Client: The binder, a 70-residue minibinder, covers a mixed surface on its target, the Immunity protein 63 domain-containing protein from Paenibacillus. The patch combines the start of the chain, nearby loops, faces of several helices and the last residues of the chain. Everything we discuss, structures and outcomes alike, is computed; nothing here has been measured in an assay.
Target sequence: MKNKNYYELFPGVLTKGYSNAESVYIEDDLFVFLRPAIKNGYEPFESFNRFEIPKENWVQIISGFVIIREYLYNHQTTELAEYIQPHFKTQTESFLKKYLKNRVLIDEIINDLITWIEEQLITNECITLIGL
Starting binder sequence: MKELEELEKRVKEAEENKPTEEELQKLYDDIRKLRDKYWDKYENDPEFKRRHKEAAFRYKEVWLAFRAAQ

Backbone model:
């Protein structure tokens, strides 16, 4: 599990290494759906670093996640592709075709993530995002 | 540096061949290990950081293509 390609979300400031028990893990291919919302809500974000993202930024990031869920749930494939496409044009098209068969499941995963984020931000001032 | 050059070569080979999932996981691990091993260099040498990020980006394209084909 932890040897798969993933992003890690750690509640609070990360003071040690990776692969923490408290963390939520997002497989890299699902993260493609989330990246635009994260970048829009936290401008310094880049794929190959780690960031202590403050609570305030997560509010805007969650708003972006809701937009992605609306596109998935309502079959707004063109809008979704435009929203996520800028970095992986060819792979994004193939990827979207594969994952749109499972749009309801992906929507549920994003909802669970939003719920988890909101829960952690009750007691934490940030969530640390750790990528490749 | 020789380790970075070898990593770049392995990513290029992965782009040109049909790697197995196991080969891609090993490459992923090695990309992360190199950055961890040379974290000071990664933070402070813009050319090392640029080359490592480019290799990581190219790896991710191969991985996403592999996953899309599954």
């Amino acid at each position: 599990m932890k040897n798969k390609n993933y992003y890690e979300l750690f509640p609070g400031v990360l003071t040690k290494g990776y692969s923490n028990a408290e963390s939520v893990y997002i497989e890299d291919d699902l993260f493609v759906f989330l990246r635009p919302a994260i970048k829009n809500g936290y401008e310094p974000f880049e794929s190959f670093n780690r960031f202590e993202i403050p609570k305030e930024n997560w509010v805007q990031i969650i708003s972006g996640f809701v937009i992605i869920r609306e596109y998935l749930y309502n079959h707004q494939t063109t809008e979704l592709a435009e929203y996520i496409q800028p970095h992986f044009k060819t792979q994004t098209e193939s990827f979207l075709k594969k994952y749109l068969k499972n749009r309801v499941l992906i929507d549920e995963i994003i909802n669970d993530l939003i719920t988890w984020i909101e829960e952690q931000l009750i007691t934490n001032e940030c969530i640390t995002l750790i990528g490749l | 540096m020789k380790e970075l050059e070898e990593l770049e070569k392995r990513v290029k080979e992965a782009e040109e061949n049909k790697p197995t999932e196991e080969e891609l996981q090993k490459l992923y691990d090695d990309i992360r290990k190199l950055r961890d091993k040379y974290w000071d260099k990664y933070e402070n040498d813009p050319e090392f950081k640029r080359r490592h990020k480019e290799a990581a980006f190219r790896y991710k394209e191969v991985w996403l293509a592999f996953r899309a084909a599954q």

Consultant: On the target, the greasy spots are Phe48, Phe88, Phe95 and Leu132. Polar and charged residues surround them: Lys4, Asn5, Tyr18, Glu46, Arg50, Asp28 and Asp29. The binder meets them mainly with helix 2 and helix 4, with helix 3 contributing at one edge.

Client: The first design carries Tyr28Trp and Arg32Phe on helix 2, and Trp63Asp on helix 4. In the start, the binder's Tyr28 packs against the target's Asn5 and Leu132 and hydrogen-bonds to the backbone of Tyr6. Arg32 hydrogen-bonds to Tyr6 and covers Leu132, while Trp63 sits on Asn5 and Asp28. How does it compare?

Consultant: It underperforms the start in silico, so the start remains the running best. The model does not place this design reliably, so its new contacts can't be read. One inference is that Asp63 puts a negative charge where the target already has one, at Asp28. The three substitutions aren't separated.

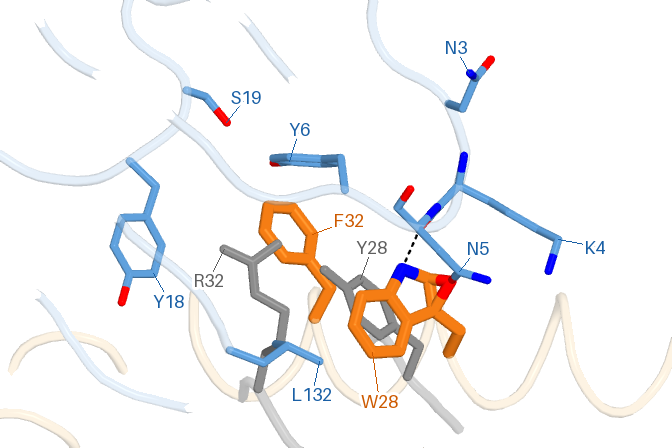
Binder substitutions Tyr28Trp and Arg32Phe near the target's Tyr6, Tyr18 and Leu132, with old side chains in gray, new ones in orange and target residues in blue. Here and below, any dashes link polar atoms that lie close in one sampled model; only those that persist from model to model count as bonds in the text.

Client: Next, still from the start: Glu22Arg, Tyr28Met, Arg32Lys and Leu64Phe. Glu22 has no steady contact, and residues 28 and 32 touch what we just described. Leu64, on helix 4, lies against the target's Phe88, Gln91 and Phe95.

Consultant: This design outperforms the start in silico and becomes the running best. Arg22 now reaches the target's Met1, and Met28 covers Lys4, Asn5 and Leu132. Lys32 hydrogen-bonds to the backbones of Lys4 and Tyr6. Phe64 keeps all three of Leu64's partners, and its larger aromatic surface probably suits the two phenylalanines there. Four changes arrive together, so none can claim the gain.

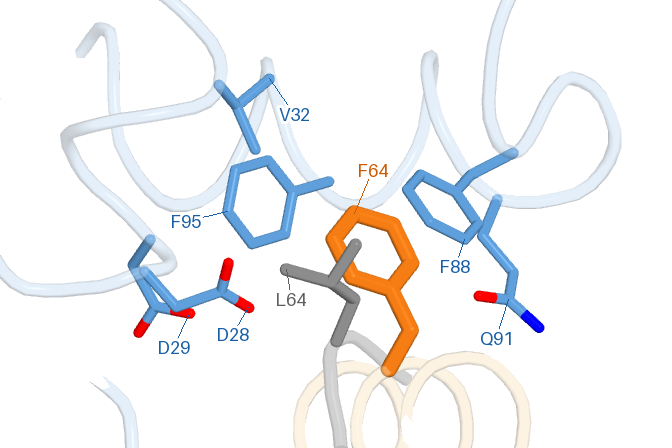
Binder substitution Leu64Phe beside the target's Phe88, Gln91 and Phe95.

Client: Now Arg50Lys and His52Thr, both on helix 4. Neither old residue has a steady contact with the target.

Consultant: Even so, the design outperforms the running best in silico and replaces it. Lys50 still makes no steady contact, and Thr52 only grazes the target's Leu132. The shifts are elsewhere: the binder's Arg35 and Trp39 now lie on the target's Tyr18, and its Glu43 forms a salt bridge with the target's Arg50. Some hydrogen bonds from Arg35 and Asp36 disappear, though, so the contacts don't clearly explain the gain.

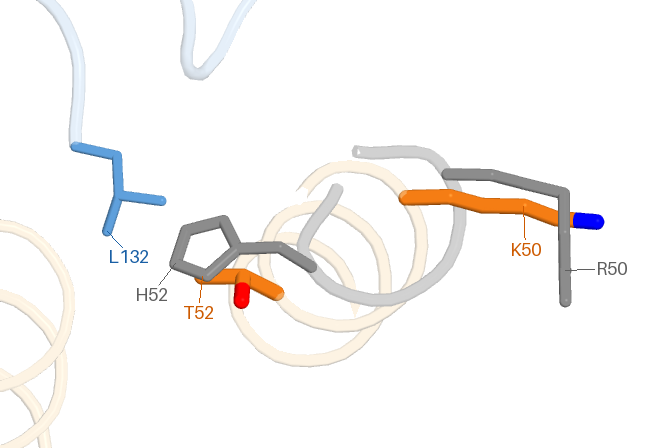
Binder substitutions Arg50Lys and His52Thr near the target's Leu132.

Client: Lys32Leu and Phe57Tyr come next. Lys32 hydrogen-bonds to the backbone of the target's Lys4 and packs on Leu132. Phe57, on helix 4, touches Phe48 and Phe88.

Consultant: The design underperforms the running best by a wide margin in silico, and is dropped. Leu32 packs on the target's Tyr18 and Leu132, but a leucine side chain cannot hydrogen-bond, so the link to Lys4 is gone; that may be part of the cost. Tyr57 keeps Phe88 and loses Phe48. The binder's Arg35 also lets go of Tyr18 and Leu132.

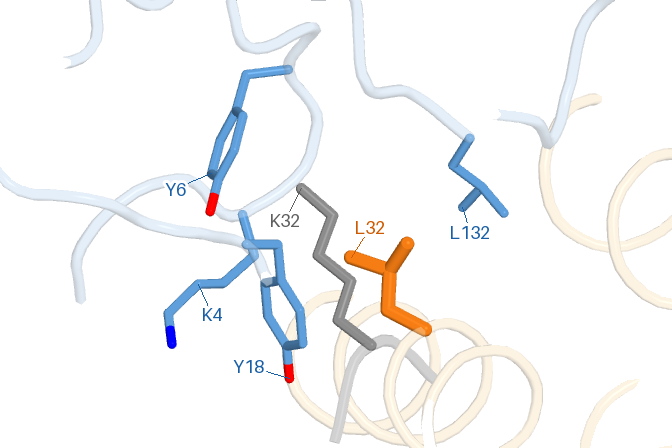
Binder substitution Lys32Leu near the target's Lys4, Tyr6, Tyr18 and Leu132.

Client: Then a design with Met28Asn, Asp36Tyr and Phe57Met. In the running best, Met28 packs on the target's Lys4, Asp36 on Tyr18, and Phe57 on Phe48 and Phe88.

Consultant: It falls far short of the running best in silico, which stays in place. Asn28 hydrogen-bonds to the backbone of Lys4, Tyr36 lies on Gly17 and Tyr18, and Met57 keeps only Phe48. The binder's Ile31 also loses Leu132. Asparagine is smaller and more polar than methionine, which may suit this partly greasy spot less well, but the three changes can't be told apart.

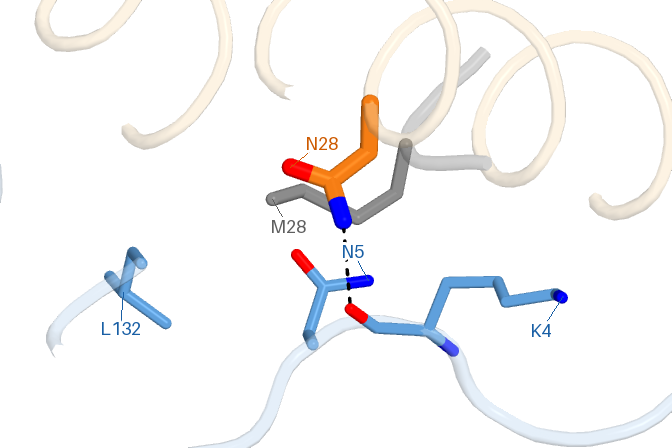
Binder substitution Met28Asn near the target's Lys4, Asn5 and Leu132.

Client: What about Asp36Glu with Glu43Lys? Asp36 packs on the target's Tyr18; Glu43, on helix 3, hydrogen-bonds to Tyr18 and pairs with Arg50.

Consultant: This one underperforms in silico, by a plain rather than large step, and isn't carried forward. Glu36 stays on Tyr18 and picks up a salt bridge with the target's Arg50, whereas Lys43 touches nothing steadily. Lys32 gains contacts while Ile31 and Arg35 lose some. With gains and losses so mixed, the contacts don't settle the reason.

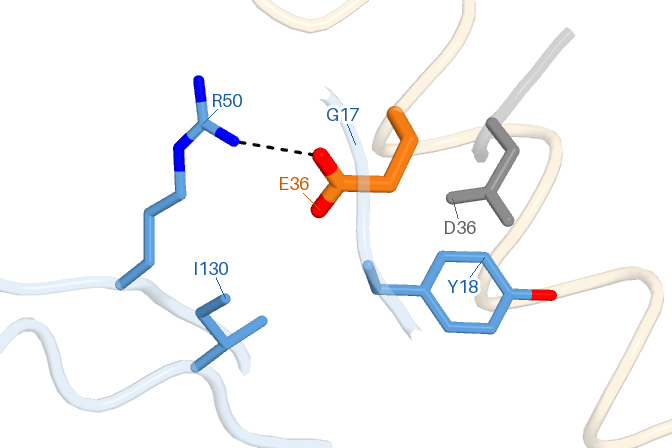
Binder substitution Asp36Glu near the target's Gly17, Tyr18 and Arg50.

Client: The next design has four substitutions: Asp36Thr, Phe57Met, Glu61Gln and Ala69Met. Asp36 and Phe57 have the contacts already given. Glu61 packs on the target's Phe88 and Lys89 and hydrogen-bonds to the backbone of Lys89. Ala69, near the end of helix 4, just brushes Lys98.

Consultant: In silico it underperforms by a large margin, so the running best is unchanged. The model offers no dependable placement, leaving the new contacts unknown. Two of the changes remove negative charges from a binder facing basic residues such as the target's Arg50 and Lys89, which may contribute.

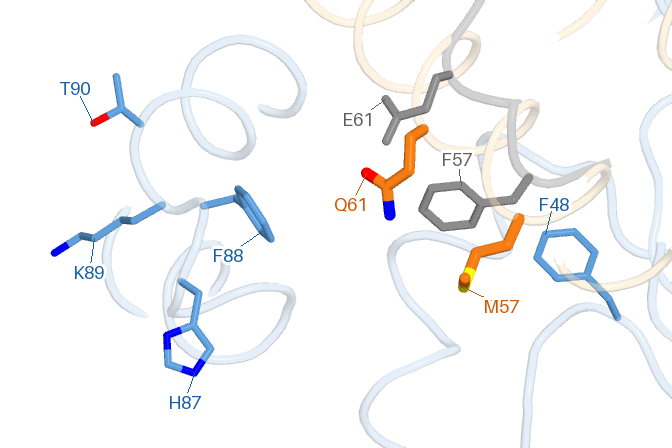
Binder substitutions Phe57Met and Glu61Gln near the target's Phe48, Phe88 and Lys89.

Client: Glu43Val and Lys53Glu follow. Glu43 still bonds to the target's Tyr18 and Arg50. Lys53, on helix 4, forms a salt bridge with Glu46 and packs on Phe48.

Consultant: The running best survives again, as this design does far worse in silico. Val43 has no steady contact. Glu53 still packs on Phe48, but its charge is reversed: it now likely repels the target's Glu46 instead of attracting it. Ile31 and Arg35 also lose contacts, and the loss can't be pinned on one substitution.

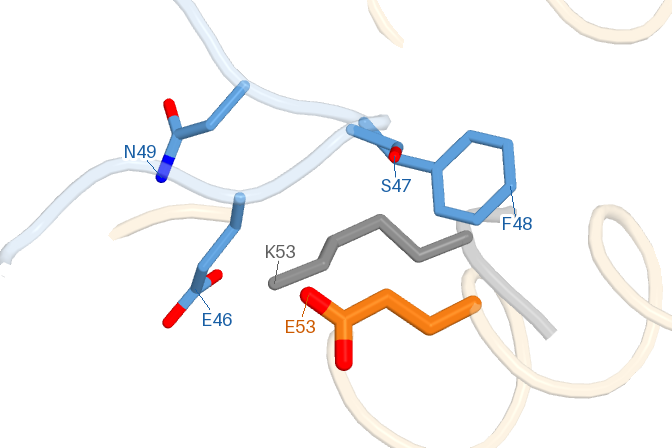
Binder substitution Lys53Glu near the target's Glu46 and Phe48.

Client: Now Ile31Val, Phe64Tyr and Arg67Phe. Ile31 packs on the target's Leu132. Phe64 sits among Asp28, Val32, Phe88, Gln91 and Phe95. Arg67 forms a salt bridge with Asp29, hydrogen-bonds to Tyr99 and, through its own backbone, to Lys98.

Consultant: The design trails the running best by a long way in silico and is set aside. Its placement is too uncertain to read contacts from. Phenylalanine has no charge, so the salt bridge with the target's Asp29 cannot survive at position 67; that is a plausible cost, though not an isolated one.

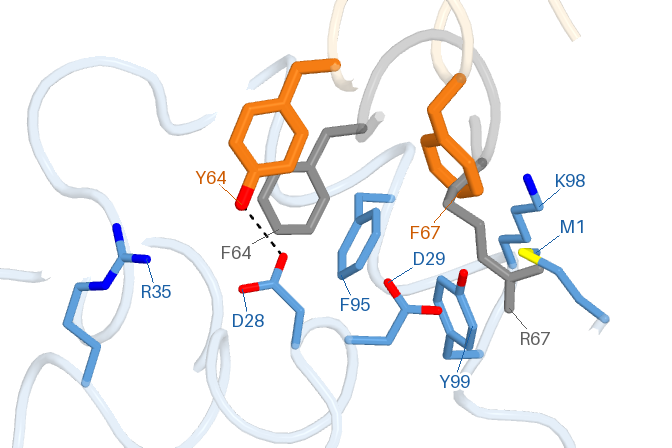
Binder substitutions Phe64Tyr and Arg67Phe near the target's Asp28, Asp29, Phe95 and Tyr99.

Client: Lys32Val and Phe57Asp are paired next. Lys32 still bonds to the backbone of the target's Lys4 and packs on Leu132, and Phe57 still covers Phe48 and Phe88.

Consultant: Another large shortfall in silico, and no change to the running best. Val32 only skims Tyr18, Phe48 and Leu132, while Asp57 hydrogen-bonds to Ser47. Like leucine before it, valine cannot replace the lysine's hydrogen bond to Lys4, which may matter. This pairing doesn't show what Asp57 does alone.

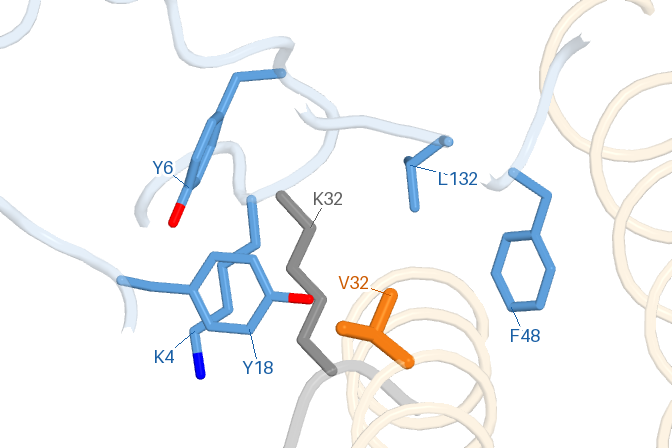
Binder substitution Lys32Val near the target's Lys4, Tyr18, Phe48 and Leu132.

Client: Phe57Asp returns, this time with Glu43Lys and Ala55Leu. Glu43 and Phe57 have their earlier contacts, and Ala55 has none with the target.

Consultant: In this company the design outperforms the running best in silico and takes its place. Asp57 packs on the target's Phe88 but not Phe48, and neither Lys43 nor Leu55 makes a steady contact. Elsewhere, the binder's Asp29 hydrogen-bonds to Tyr18, Ile31 moves from Leu132 to Phe48, and Lys32 packs on Tyr18. Direct contacts at the changed positions shrink, so they don't explain the gain.

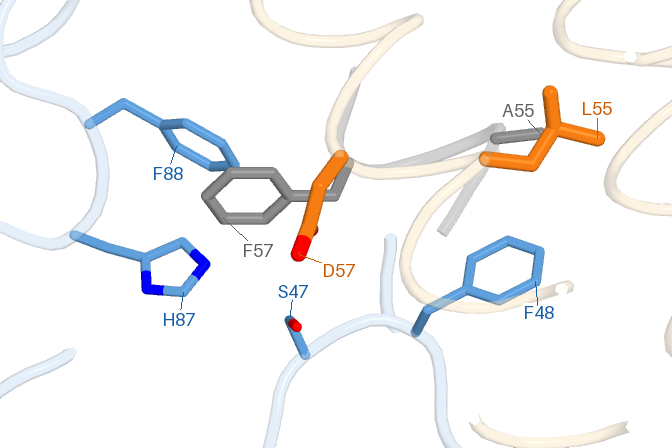
Binder substitutions Ala55Leu and Phe57Asp near the target's Ser47, Phe48 and Phe88.

Client: From there, Tyr59Phe, Arg67Ile and Ala68Ser. Tyr59 packs on and hydrogen-bonds to the target's Asn5, Arg67 pairs with Asp29, and Ala68 barely meets Ser94.

Consultant: The result is far worse in silico, and the running best holds. No trustworthy placement emerges. Phe59 lacks the hydroxyl and Ile67 lacks the charge, so both polar links would be lost; together that may explain much of the drop, but the shares are unknown.

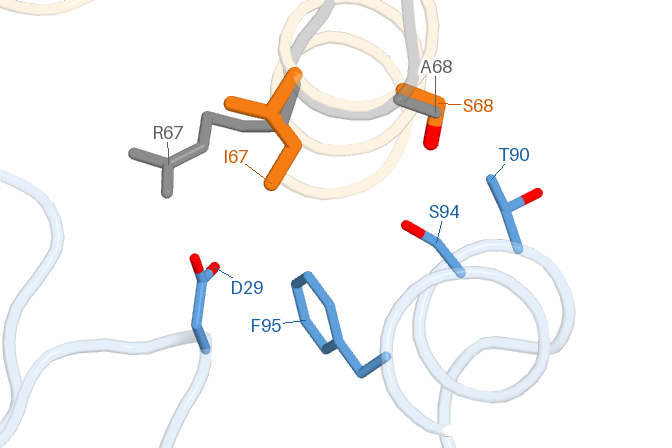
Binder substitutions Arg67Ile and Ala68Ser, laid onto the earlier design's pose, near the target's Asp29 and Ser94.

Client: Next are Arg35Tyr and Thr52Met. Arg35, on helix 2, packs on the target's Phe48 and hydrogen-bonds to the backbones of Phe48 and Gly131. Thr52 packs on Phe48.

Consultant: This design also underperforms heavily in silico and goes no further. Tyr35 finds new partners, packing on Tyr18, Phe48 and Arg50 and hydrogen-bonding to Arg50, and Met52 stays on Phe48. What disappears is arginine's pair of backbone hydrogen bonds, a likely cost. The binder's Asp29 and Asp36 each lose a hydrogen bond too.

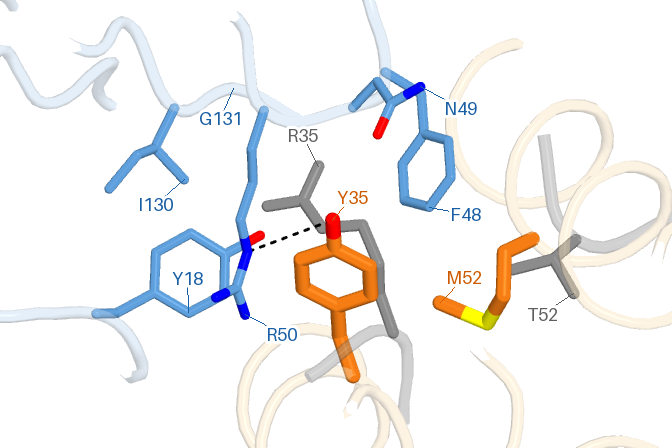
Binder substitutions Arg35Tyr and Thr52Met near the target's Phe48, Arg50 and Gly131.

Client: Arg22Ser and Asp36Glu, then. Arg22 packs on the target's Met1. Asp36 now packs on Lys16 and Tyr18, hydrogen-bonds to the backbone of Gly17 and forms a salt bridge with Arg50.

Consultant: The design lands far below the running best in silico, which is kept. Ser22 hardly reaches Met1. Glu36 keeps Tyr18 and Arg50 but gives up Lys16 and Gly17, so the right charge with a longer side chain seems not to be enough. Arg35 and Glu61 each lose a hydrogen bond as well.

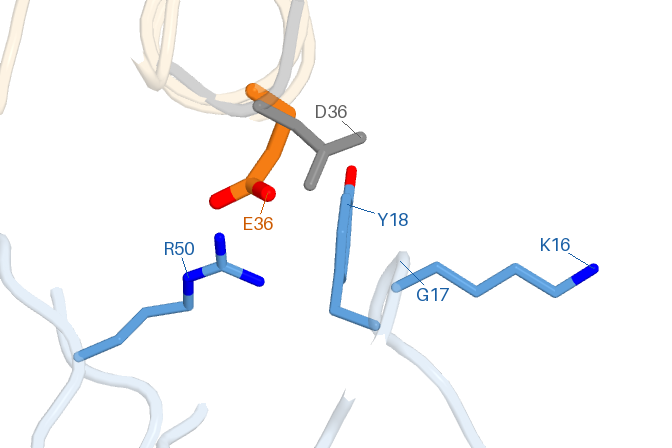
Binder substitution Asp36Glu near the target's Lys16, Gly17, Tyr18 and Arg50.

Client: The next combination is Arg35Leu, Asp36Asn and Glu61Ile. Arg35 and Asp36 have the contacts just described; Glu61 packs on the target's Phe88 and hydrogen-bonds to Thr90.

Consultant: It underperforms by a large margin in silico and is not adopted. Again the placement is unreliable. All three substitutions remove a charge, and the salt bridge between the binder's Asp36 and the target's Arg50 cannot form with asparagine, which probably hurts.

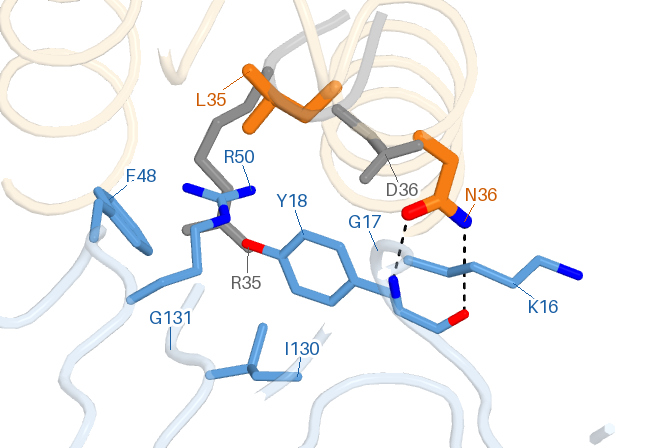
Binder substitutions Arg35Leu and Asp36Asn near the target's Gly17, Phe48, Arg50 and Gly131.

Client: Last, Lys32Gln and Phe64Met. Lys32 hydrogen-bonds to the backbone of the target's Lys4 and packs on Tyr18. Phe64 contacts Asp28, Phe88, Thr90, Gln91 and Phe95.

Consultant: This too falls far behind in silico, leaving the running best as it was. The model can't settle on a placement. Methionine has no aromatic ring to set against Phe88 and Phe95, which may weaken that pocket, but the glutamine's share is unknown.

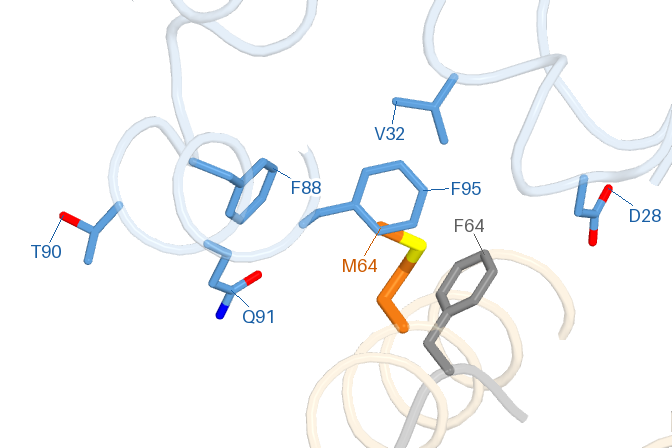
Binder substitution Phe64Met near the target's Asp28, Phe88, Gln91 and Phe95.

Client: So which design finishes on top?

Consultant: The one with Glu43Lys, Ala55Leu and Phe57Asp, built on the two earlier gains. It outperforms the start by a large margin in silico, and its predicted interface is modelled with confidence. Whether it really binds is unknown.
Final binder sequence: MKELEELEKRVKEAEENKPTERELQKLMDDIKKLRDKYWDKYKNDPEFKKRTKELADRYKEVWFAFRAAQ

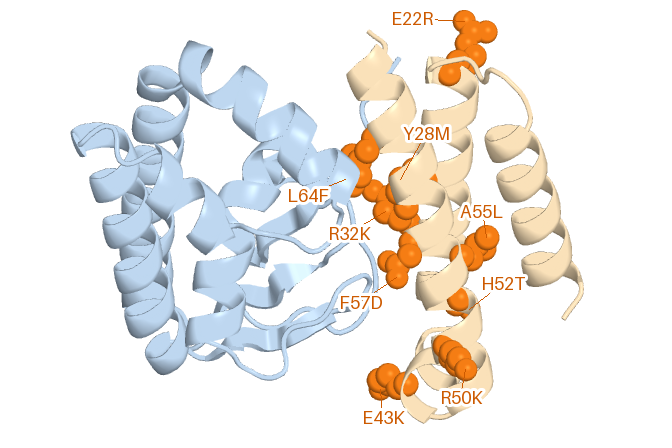
The whole final complex, with the target in pale blue, the binder in pale orange and the side chains that differ from the start as orange spheres.

Client: What does this target want from a binder?

Consultant: The predictions favor a greasy core with well-placed charges around it. At position 64, a phenylalanine facing the target's Phe88 and Phe95 is favored; tyrosine and methionine both appear only in losing designs. Position 28 favors methionine near Lys4, Asn5 and Leu132, over tryptophan or asparagine.

Around that core, the predictions favor lysine at 32, bonding to the backbone of Lys4, and arginine at 35, bonding to the backbones of Phe48 and Gly131. They favor aspartate at 36 for Gly17 and Arg50; even glutamate there loses twice. Lysine at 53 suits Glu46, arginine at 67 suits Asp29, and Tyr59 suits Asn5. Glutamate at 61 also looks worth keeping, beside Phe88 and Thr90.

Client: And what should a designer avoid?

Consultant: Avoid uncharged side chains at 35, 36 and 67, a negative charge at 53, and greasy replacements for Lys32. Most of these lessons come from combined substitutions, so they are leanings rather than proofs. Positions 43 and 57 are the least settled: Glu43Lys and Phe57Asp each appear in both a losing design and the final one, so their effect seems to depend on what accompanies them.